Biochemist: The target is a glycosyltransferase from Gammaproteobacteria, with this sequence: MRLLSYNDYSDIKEKIITNETGQIVSFVNPFSYYMLKEDKSVSSSIDGFFVDGALLCLMHNIFNKRKVKRISFDFSSIADDFFRFCESHKLIISIIGAKKEELDKALIIFKKRYPLLRLGCCNDGYFGDGDIETIAEKTINSDVVIIAMGAPRQERVALDIYMLNKHRLVITCGGFITQTSIKEEYYNFIVKKTGLRWVQRIIMHKHVRVKVIKTYPRFIIRYIYESINMKIQKRLRS

The starting minibinder is: DDDDLSPEERRERKIDAADAALESFLERFADIADDDDDDDDDDDDRRRRAALLSTLARLLYRLAYYMGASDELIALLAAFA

Predicted structure:
Amino acid sequence: MRLLSYNDYSDIKEKIITNETGQIVSFVNPFSYYMLKEDKSVSSSIDGFFVDGALLCLMHNIFNKRKVKRISFDFSSIADDFFRFCESHKLIISIIGAKKEELDKALIIFKKRYPLLRLGCCNDGYFGDGDIETIAEKTINSDVVIIAMGAPRQERVALDIYMLNKHRLVITCGGFITQTSIKEEYYNFIVKKTGLRWVQRIIMHKHVRVKVIKTYPRFIIRYIYESINMKIQKRLRS
Amino acid sequence: DDDDLSPEERRERKIDAADAALESFLERFADIADDDDDDDDDDDDRRRRAALLSTLARLLYRLAYYMGASDELIALLAAFA
């Protein structure tokens, strides 16, 4: 499983413009790292994974000489830059994923924020495996296809879409569409009604705390164990 | 003013503080190595990495403890701290 850096993000953008070869890229975090690493068909077929999340970035940078930076598909990281890049180069973008209502809300936000953005197929993520070829065909003329689903399904859908036309970028964004639709709705509603931005923060933190406690310790222990084991095997070979 | 905090309110404050400390640590230190790629000091790098892991383990221990995580998880985190 190849981990990407910010220089790889710049190279990905340049390859879209030159139209040489396509790429398929995804994002990995502590919740999906081992799920994706263990799926050899996914981990070997995707060109690379950006490191999404501070814990995975920290653990990687502790145990590896080649350092990485956190890169997320969100407005705090690359999302604004990526959409402005697509807008300025008149690229056609398809978006597959999320619930219909969430996708519709996010598209309104994107059209307002990026008024010259060119949209291709925009389809919710609630379709069966038998429908994926039909959905993929609707994206055939897009320069970029963004897959907004949970792992591992988003990576599998991304591969099926990429196999239909390998001369474009297929990129996953996880929950970005859902988060975009929810954050604007909650922020505007709560701030308008109460003026209390801190209430939104408390709600969001409680969900994260449960996920952190259930996942982070197991991830850390396994990451340490595997990193030590790899160092032992490397020393035995030399 | 915490004169009349209930035991549950005090627990919630401790959870919030532990969560904030973990978040702040991760935000500060996850990317710090990206500026030091050419500075590979053997012993200082090893000590710094060990300190980062120890601090991470302690912060997770505190959060898990106040959230009432399982005895197995608390014991495991305490062993790494």
């Amino acid at each position: 499983m190849r981990l990407l850096s910010y220089n790889d993000y710049s190279d990905i953008k340049e390859k879209i413009i030159t139209n040489e070869t396509g790429q398929i890229v995804s994002f990995v975090n502590p919740f999906s790292y081992y799920m994706l690493k263990e799926d050899k068909s996914v981990s070997s077929s995707i060109d690379g994974f950006f490191v999404d999340g501070a814990l995975l970035c920290l653990m990687h940078n502790i145990f590896n000489k080649r350092k990485v930076k956190r890169i997320s598909f969100d407005f705090s990281s690359i999302a604004d830059d990526f959409f402005r890049f697509c807008e300025s180069h008149k690229l056609i973008i398809s978006i597959i994923g999320a619930k219909k209502e969430e996708l519709d809300k996010a598209l309104i936000i994107f059209k307002k924020r990026y008024p010259l953005l060119r949209l291709g197929c925009c389809n919710d993520g609630y379709f069966g495996d038998g429908d994926i070829e039909t959905i993929a065909e609707k994206t055939i003329n897009s320069d970029v296809v963004i897959i907004a689903m949970g792992a591992p399904r988003q990576e599998r859908v991304a591969l099926d879409i990429y196999m239909l036309n390998k001369h474009r970028l297929v990129i996953t964004c996880g929950g970005f569409i859902t988060q975009t639709s929810i954050k604007e709705e909650y922020y505007n509603f709560i701030v308008k009604k109460t003026g209390l931005r801190w209430v939104q923060r408390i709600i969001m933190h409680k969900h994260v705390r449960v996920k952190v406690i259930k996942t982070y310790p197991r991830f850390i222990i396994r990451y340490i164990y595997e990193s030590i084991n790899m160092k032992i095997q490397k020393r035995l070979r030399s | 003013d915490d004169d009349d905090l209930s035991p549950e309110e005090r627990r919630e404050r401790k959870i919030d503080a532990a969560d904030a400390a973990l978040e702040s640590f991760l935000e500060r230190f996850a990317d710090i190595a990206d500026d030091d790629d050419d500075d590979d000091d053997d012993d200082d790098d090893r000590r710094r990495r060990a300190a980062l892991l120890s601090t991470l383990a302690r912060l997770l221990y505190r959060l898990a403890y106040y959230m009432g995580a399982s005895d197995e998880l608390i014991a495991l985190l305490a062993a790494f701290a």

Structural biologist: Every structure and outcome here is computed rather than measured, with effects judged at the predicted interface.

Biochemist: The first step mutates the binder from E to D at position 27, L to V at position 56 and L to I at position 73. What happens?

Structural biologist: Predicted affinity rises, making this the baseline for further mutations. The shorter D27 keeps the salt bridge to target R70 and adds a backbone hydrogen bond. V56 only grazes target L55 and I220, where leucine packed, and position 73 shifts from target P217 to I213. Their contributions can't be separated here.

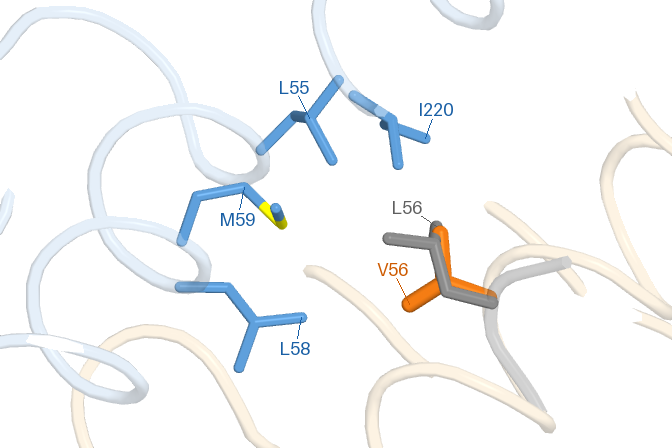
L to V at position 56, with the old side chain gray, the new one orange, and target L55, L58, M59 and I220 blue. In every panel, a dashed line is a polar contact in that particular model; some don't hold up in repeat predictions, and the text doesn't count them.

Biochemist: What about D to W at position 19 and A to M at position 69?

Structural biologist: Predicted affinity rises again, and both are kept. Position 19 trades a salt bridge with target R209 for packing against V212, I213 and Y216. M69 reaches target K214, P217 and R218, whereas alanine only brushed I213. Both larger side chains plausibly bury more nonpolar surface.

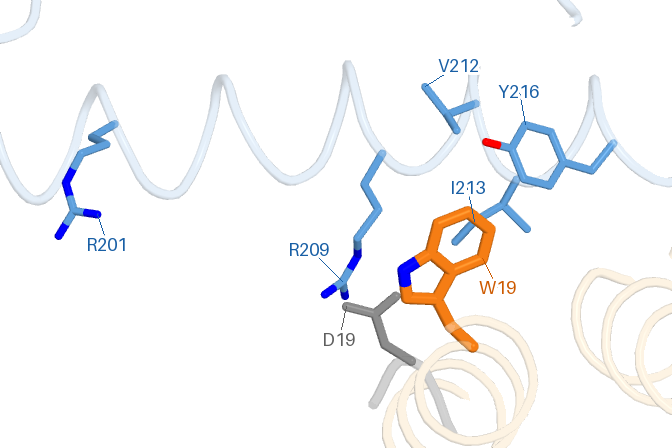
D to W at position 19, beside target R209, V212, I213 and Y216.

Biochemist: And F to Q at position 25, D to E at position 41, L to R at position 53 and F to Y at position 80?

Structural biologist: Predicted affinity falls sharply, so the baseline stays. The variant can't be placed reliably. In the baseline, binder F25 lies against target L58, and binder L53 against target M59, I62, F63 and I224. Polar replacements probably suit that greasy surface poorly.

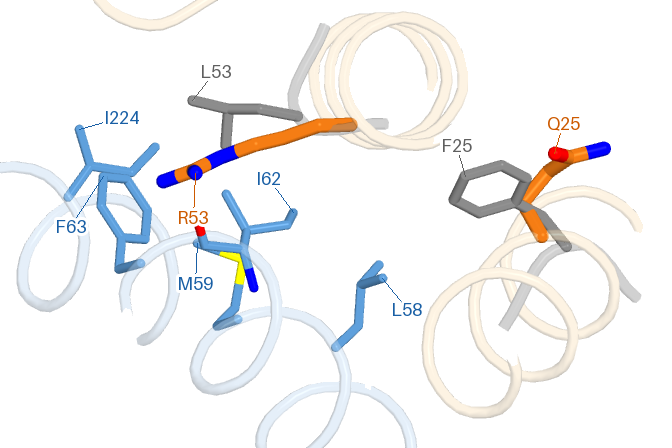
L to R at position 53 and F to Q at position 25, overlaid on the baseline pose near target L58, I62 and F63.

Biochemist: Next is E to A at position 12, A to L at position 30, L to Y at position 53 and I to A at position 73.

Structural biologist: There is a large fall in predicted affinity, with no dependable pose, and nothing is kept. Alanine can't make binder E12's salt bridge to target K206, and leucine may crowd the spot where binder A30 meets target A54 and R70.

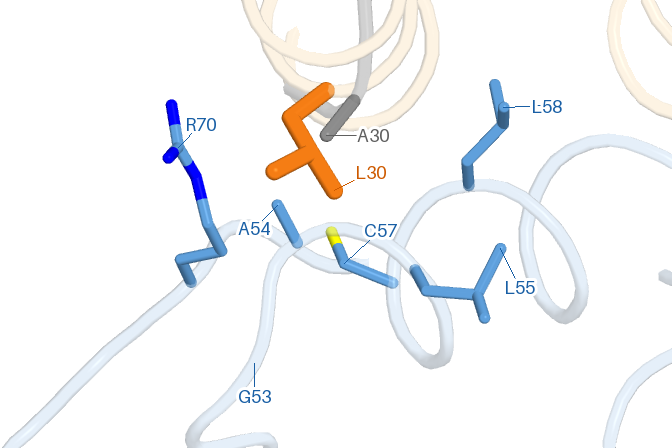
A to L at position 30, overlaid on the baseline pose near target A54, C57 and R70.

Biochemist: How about D to Q at position 16, L to I at position 52, L to M at position 53 and A to F at position 64?

Structural biologist: Predicted affinity falls steeply, and the set is dropped. With the pose uncertain, I can only infer a shape problem: positions 52 and 53 stay hydrophobic beside target I62, while phenylalanine adds bulk where alanine met target P217.

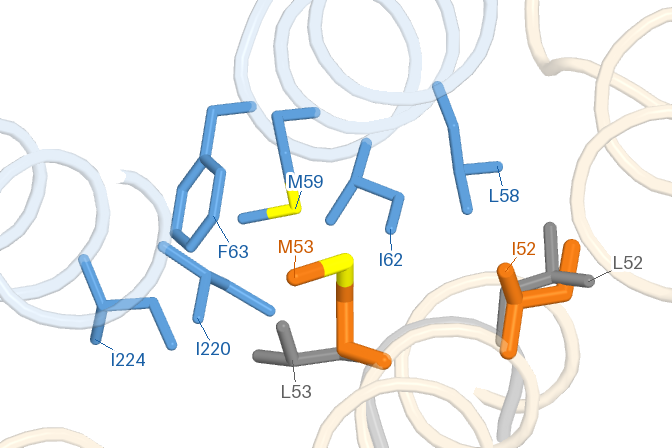
L to M at position 53 and L to I at position 52, overlaid on the baseline pose near target M59, I62 and F63.

Biochemist: What do D to M at position 16 and F to K at position 25 do?

Structural biologist: They bring a large fall in predicted affinity and are discarded. No trustworthy pose emerges. Losing the salt bridge from position 16 to target R209 could hurt, as could putting lysine's charge against target L58.

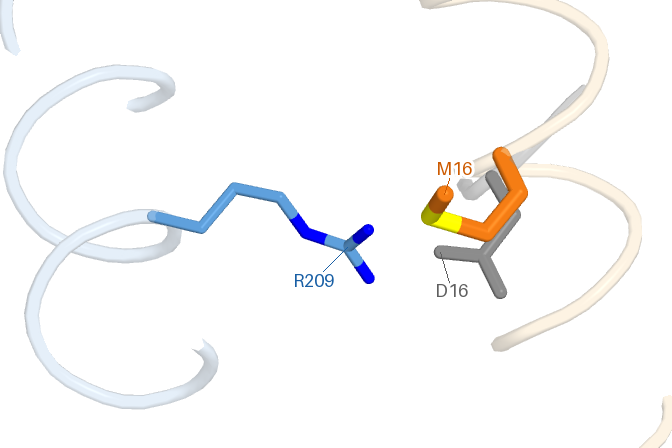
D to M at position 16, overlaid on the baseline pose near target R209.

Biochemist: Suppose we take D to E at position 27 and V to L at position 56.

Structural biologist: Predicted affinity falls, so the binder keeps D27 and V56. Restoring the starting residues removes position 27's backbone hydrogen bond to target R70 and moves position 56 from target L58 to L55. That supports the shorter pair without saying which matters more.

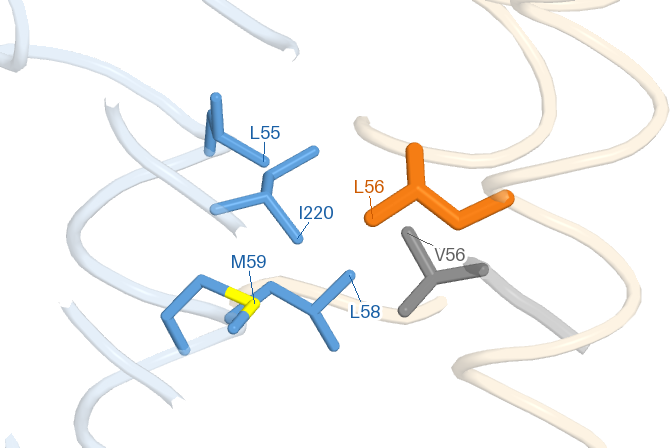
V to L at position 56, among target L55, L58, M59 and I220.

Biochemist: And D to N at position 31 with I to Y at position 32?

Structural biologist: Predicted affinity rises, giving a new baseline. N31 gives up a salt bridge to target R70 but still hydrogen bonds to its backbone. In the binder's loop, Y32 gains packing and a backbone hydrogen bond with target N61, where isoleucine had no steady contact, and D34 pairs with target K67. These gains may outweigh the loss.

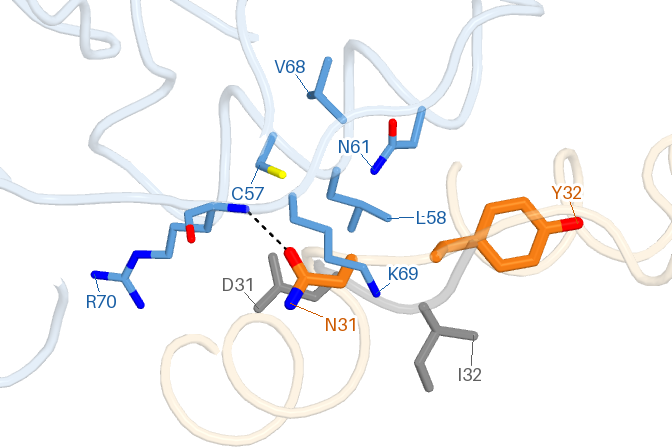
D to N at position 31 and I to Y at position 32, near target N61, K69 and R70.

Biochemist: What follows from D to V at position 34, D to E at position 44, L to A at position 60 and M to L at position 67?

Structural biologist: A rise in predicted affinity, so all four carry forward. V34 exchanges the salt bridge to target K67 for packing against V68 and K69. Binder L67 touches target K214 as well as I213, and E44 has no steady partner. A60 loses most of leucine's packing, though binder L26 and L63 gain contacts with target Y216 and P217, perhaps compensating.

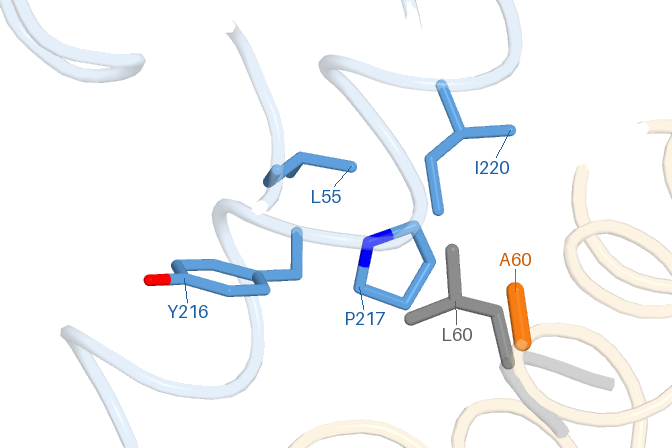
L to A at position 60, facing target L55, Y216, P217 and I220.

Biochemist: Then L to Y at position 59 and D to K at position 71?

Structural biologist: Predicted affinity is about level, and the baseline stands. Neither position steadily touches the target before or after.

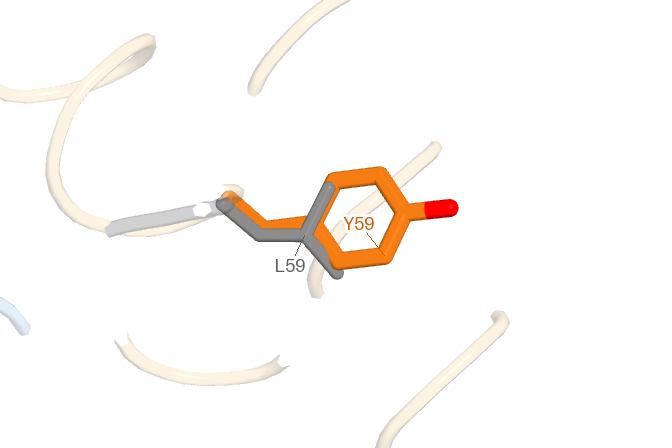
L to Y at position 59, with no target residue close enough to draw.

Biochemist: Consider L to W at position 26, V to F at position 56 and A to Y at position 60.

Structural biologist: Predicted affinity falls a long way, and none is retained. The placement is unreliable, but three large rings probably overfill the space around target L55, Y216 and I220.

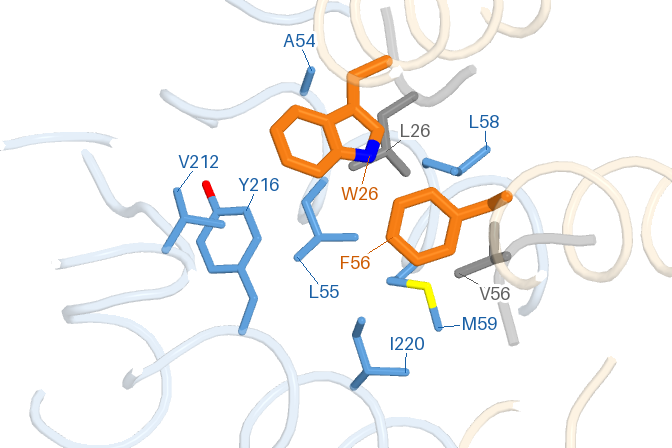
L to W at position 26 and V to F at position 56, overlaid on the baseline pose near target L55, Y216 and I220.

Biochemist: What of L to P at position 26 and A to D at position 30?

Structural biologist: Predicted affinity falls, leaving the baseline in place. P26 still contacts target A54 and L55, but proline may strain the binder's first helix. D30 loses alanine's fit against target A54 and C57, and binder D27 loses its salt bridge to target R70.

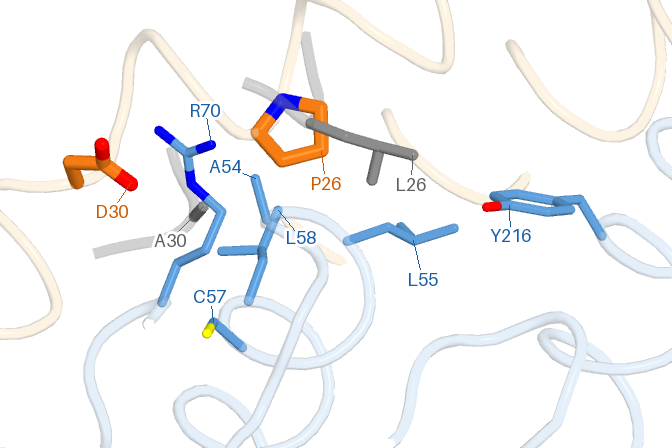
L to P at position 26 and A to D at position 30, near target A54, L55, C57 and R70.

Biochemist: And R to F at position 49 with F to L at position 80?

Structural biologist: The fall in predicted affinity is large, and both are dropped. F49 still touches target I62 but loses arginine's hydrogen bond to its backbone. L80 keeps target I224 while exchanging I221 for Y225. These modest changes don't fully explain such a drop.

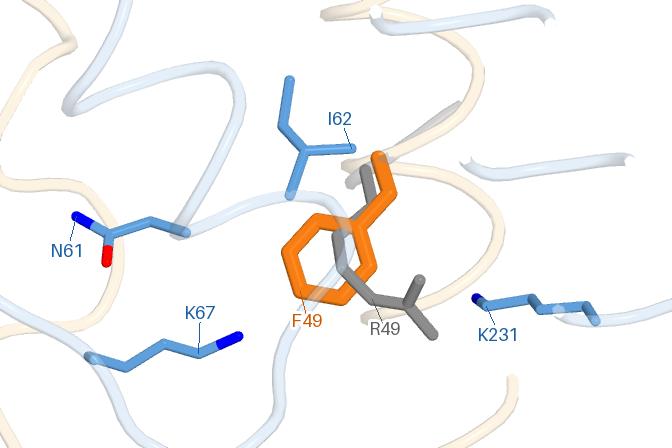
R to F at position 49, near target N61, I62, K67 and K231.

Biochemist: How do F to H at position 25, V to I at position 34, L to R at position 53 and V to L at position 56 fare?

Structural biologist: Predicted affinity falls sharply, without a credible pose, so the baseline holds. Again, polar side chains at positions 25 and 53 are plausible causes, given the hydrophobic target surface they face.

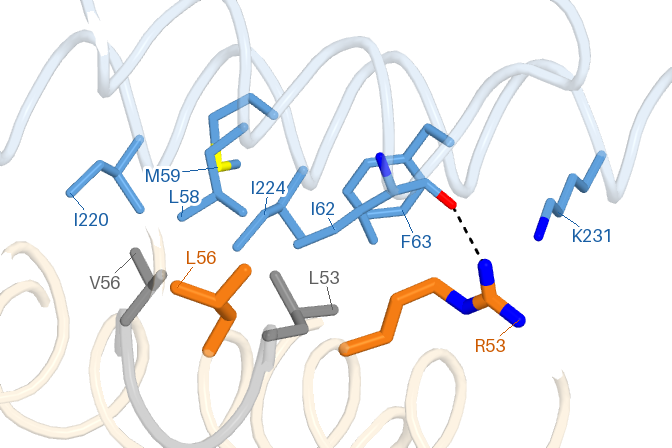
L to R at position 53 and V to L at position 56, overlaid on the baseline pose near target M59, I62, I220 and I224.

Biochemist: Now L to Y at position 26, M to A at position 69 and I to V at position 73?

Structural biologist: Predicted affinity falls, and they aren't adopted. Y26 keeps leucine's partners and adds target L58, and V73 still meets target I221. The clearest loss is methionine's packing against target K214, P217 and R218, making position 69 the likeliest cause.

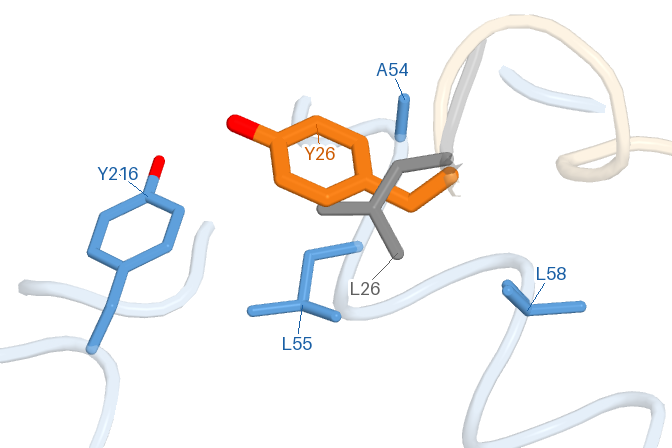
L to Y at position 26, among target A54, L55, L58 and Y216.

Biochemist: What about R to K at position 49 and L to A at position 67?

Structural biologist: Predicted affinity hardly moves, so the baseline is unchanged. K49 stays against target I62 without the hydrogen bond, suggesting that bond is dispensable. A67 nearly lets go of target I213 and K214, perhaps offset by binder I15 and W19 reaching target I213 and V212.

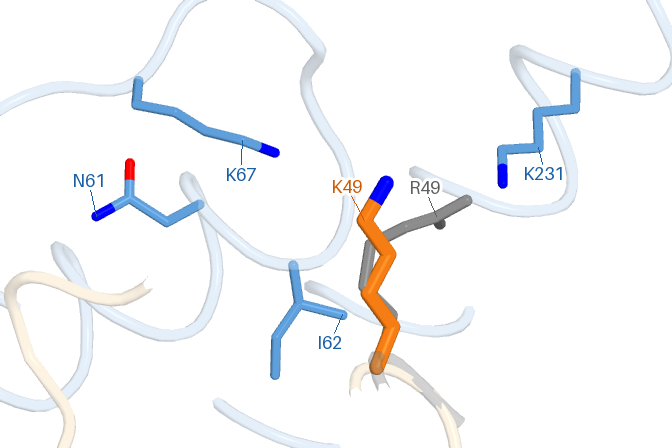
R to K at position 49, near target I62, K67 and K231.

Biochemist: And E to I at position 12, L to M at position 26, M to E at position 69 and F to I at position 80?

Structural biologist: Here predicted affinity falls, and the step is set aside. M26 keeps leucine's contacts, but I12 loses the salt bridge to target K206, and I80 loses target I221. E69 replaces methionine's packing with a salt bridge to target R218, apparently too little compensation.

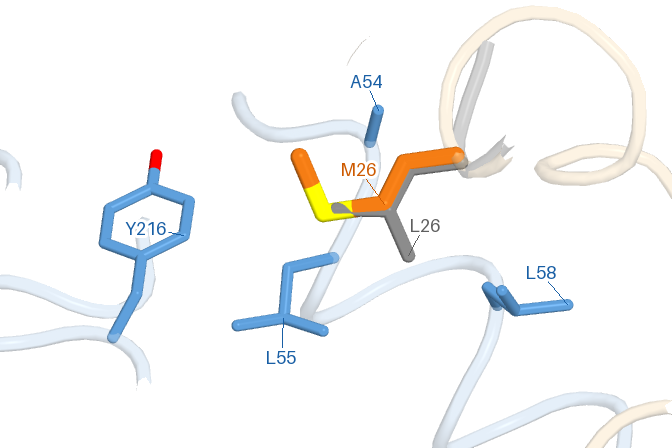
L to M at position 26, among target A54, L55, L58 and Y216.

Biochemist: What happens with D to E at position 16 and F to R at position 80?

Structural biologist: Predicted affinity falls, and neither is kept. E16 preserves the salt bridge to target R209, whereas R80 loses the ring's packing against target I221 and I224, the more likely cause.

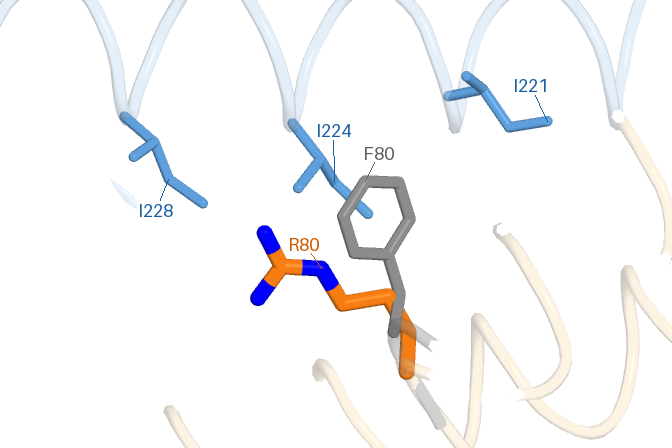
F to R at position 80, near target I221, I224 and I228.

Biochemist: Which design is best overall?

Structural biologist: The baseline from step nine, with a confidently modelled interface and predicted affinity far above the start. It carries W19, D27, N31, Y32, V34, E44, V56, A60, L67, M69 and I73: DDDDLSPEERRERKIDAAWAALESFLDRFANYAVDDDDDDDDDEDRRRRAALLSTVARLAYRLAYYLGMSDEIIALLAAFA

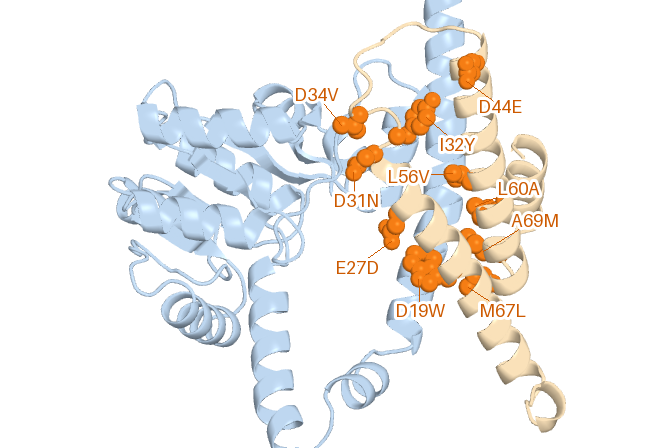
The final complex, with the target pale blue, the binder pale orange and side chains that differ from the start as orange spheres.

Biochemist: So what does this target want from a binder?

Structural biologist: The predictions favor a fitted hydrophobic face, though the mutations came in groups, so individual roles are inferred. Binder F25, L26 and L53 cover the target helix from A54 to F63. Binder W19, M69 and F80 supply large nonpolar side chains along target I213 to I224. Around these, acids at binder positions 12, 16 and 27 pair with target K206, R209 and R70, while binder N31 and V34 meet the target's V68 to R70 loop.

The predictions also favor small residues at binder positions 30, 56 and 60, and accept arginine or lysine at 49. They argue against polar residues at 25, 53 or 80, proline at 26, alanine or glutamate at 69, and several bulky rings in the middle of the interface.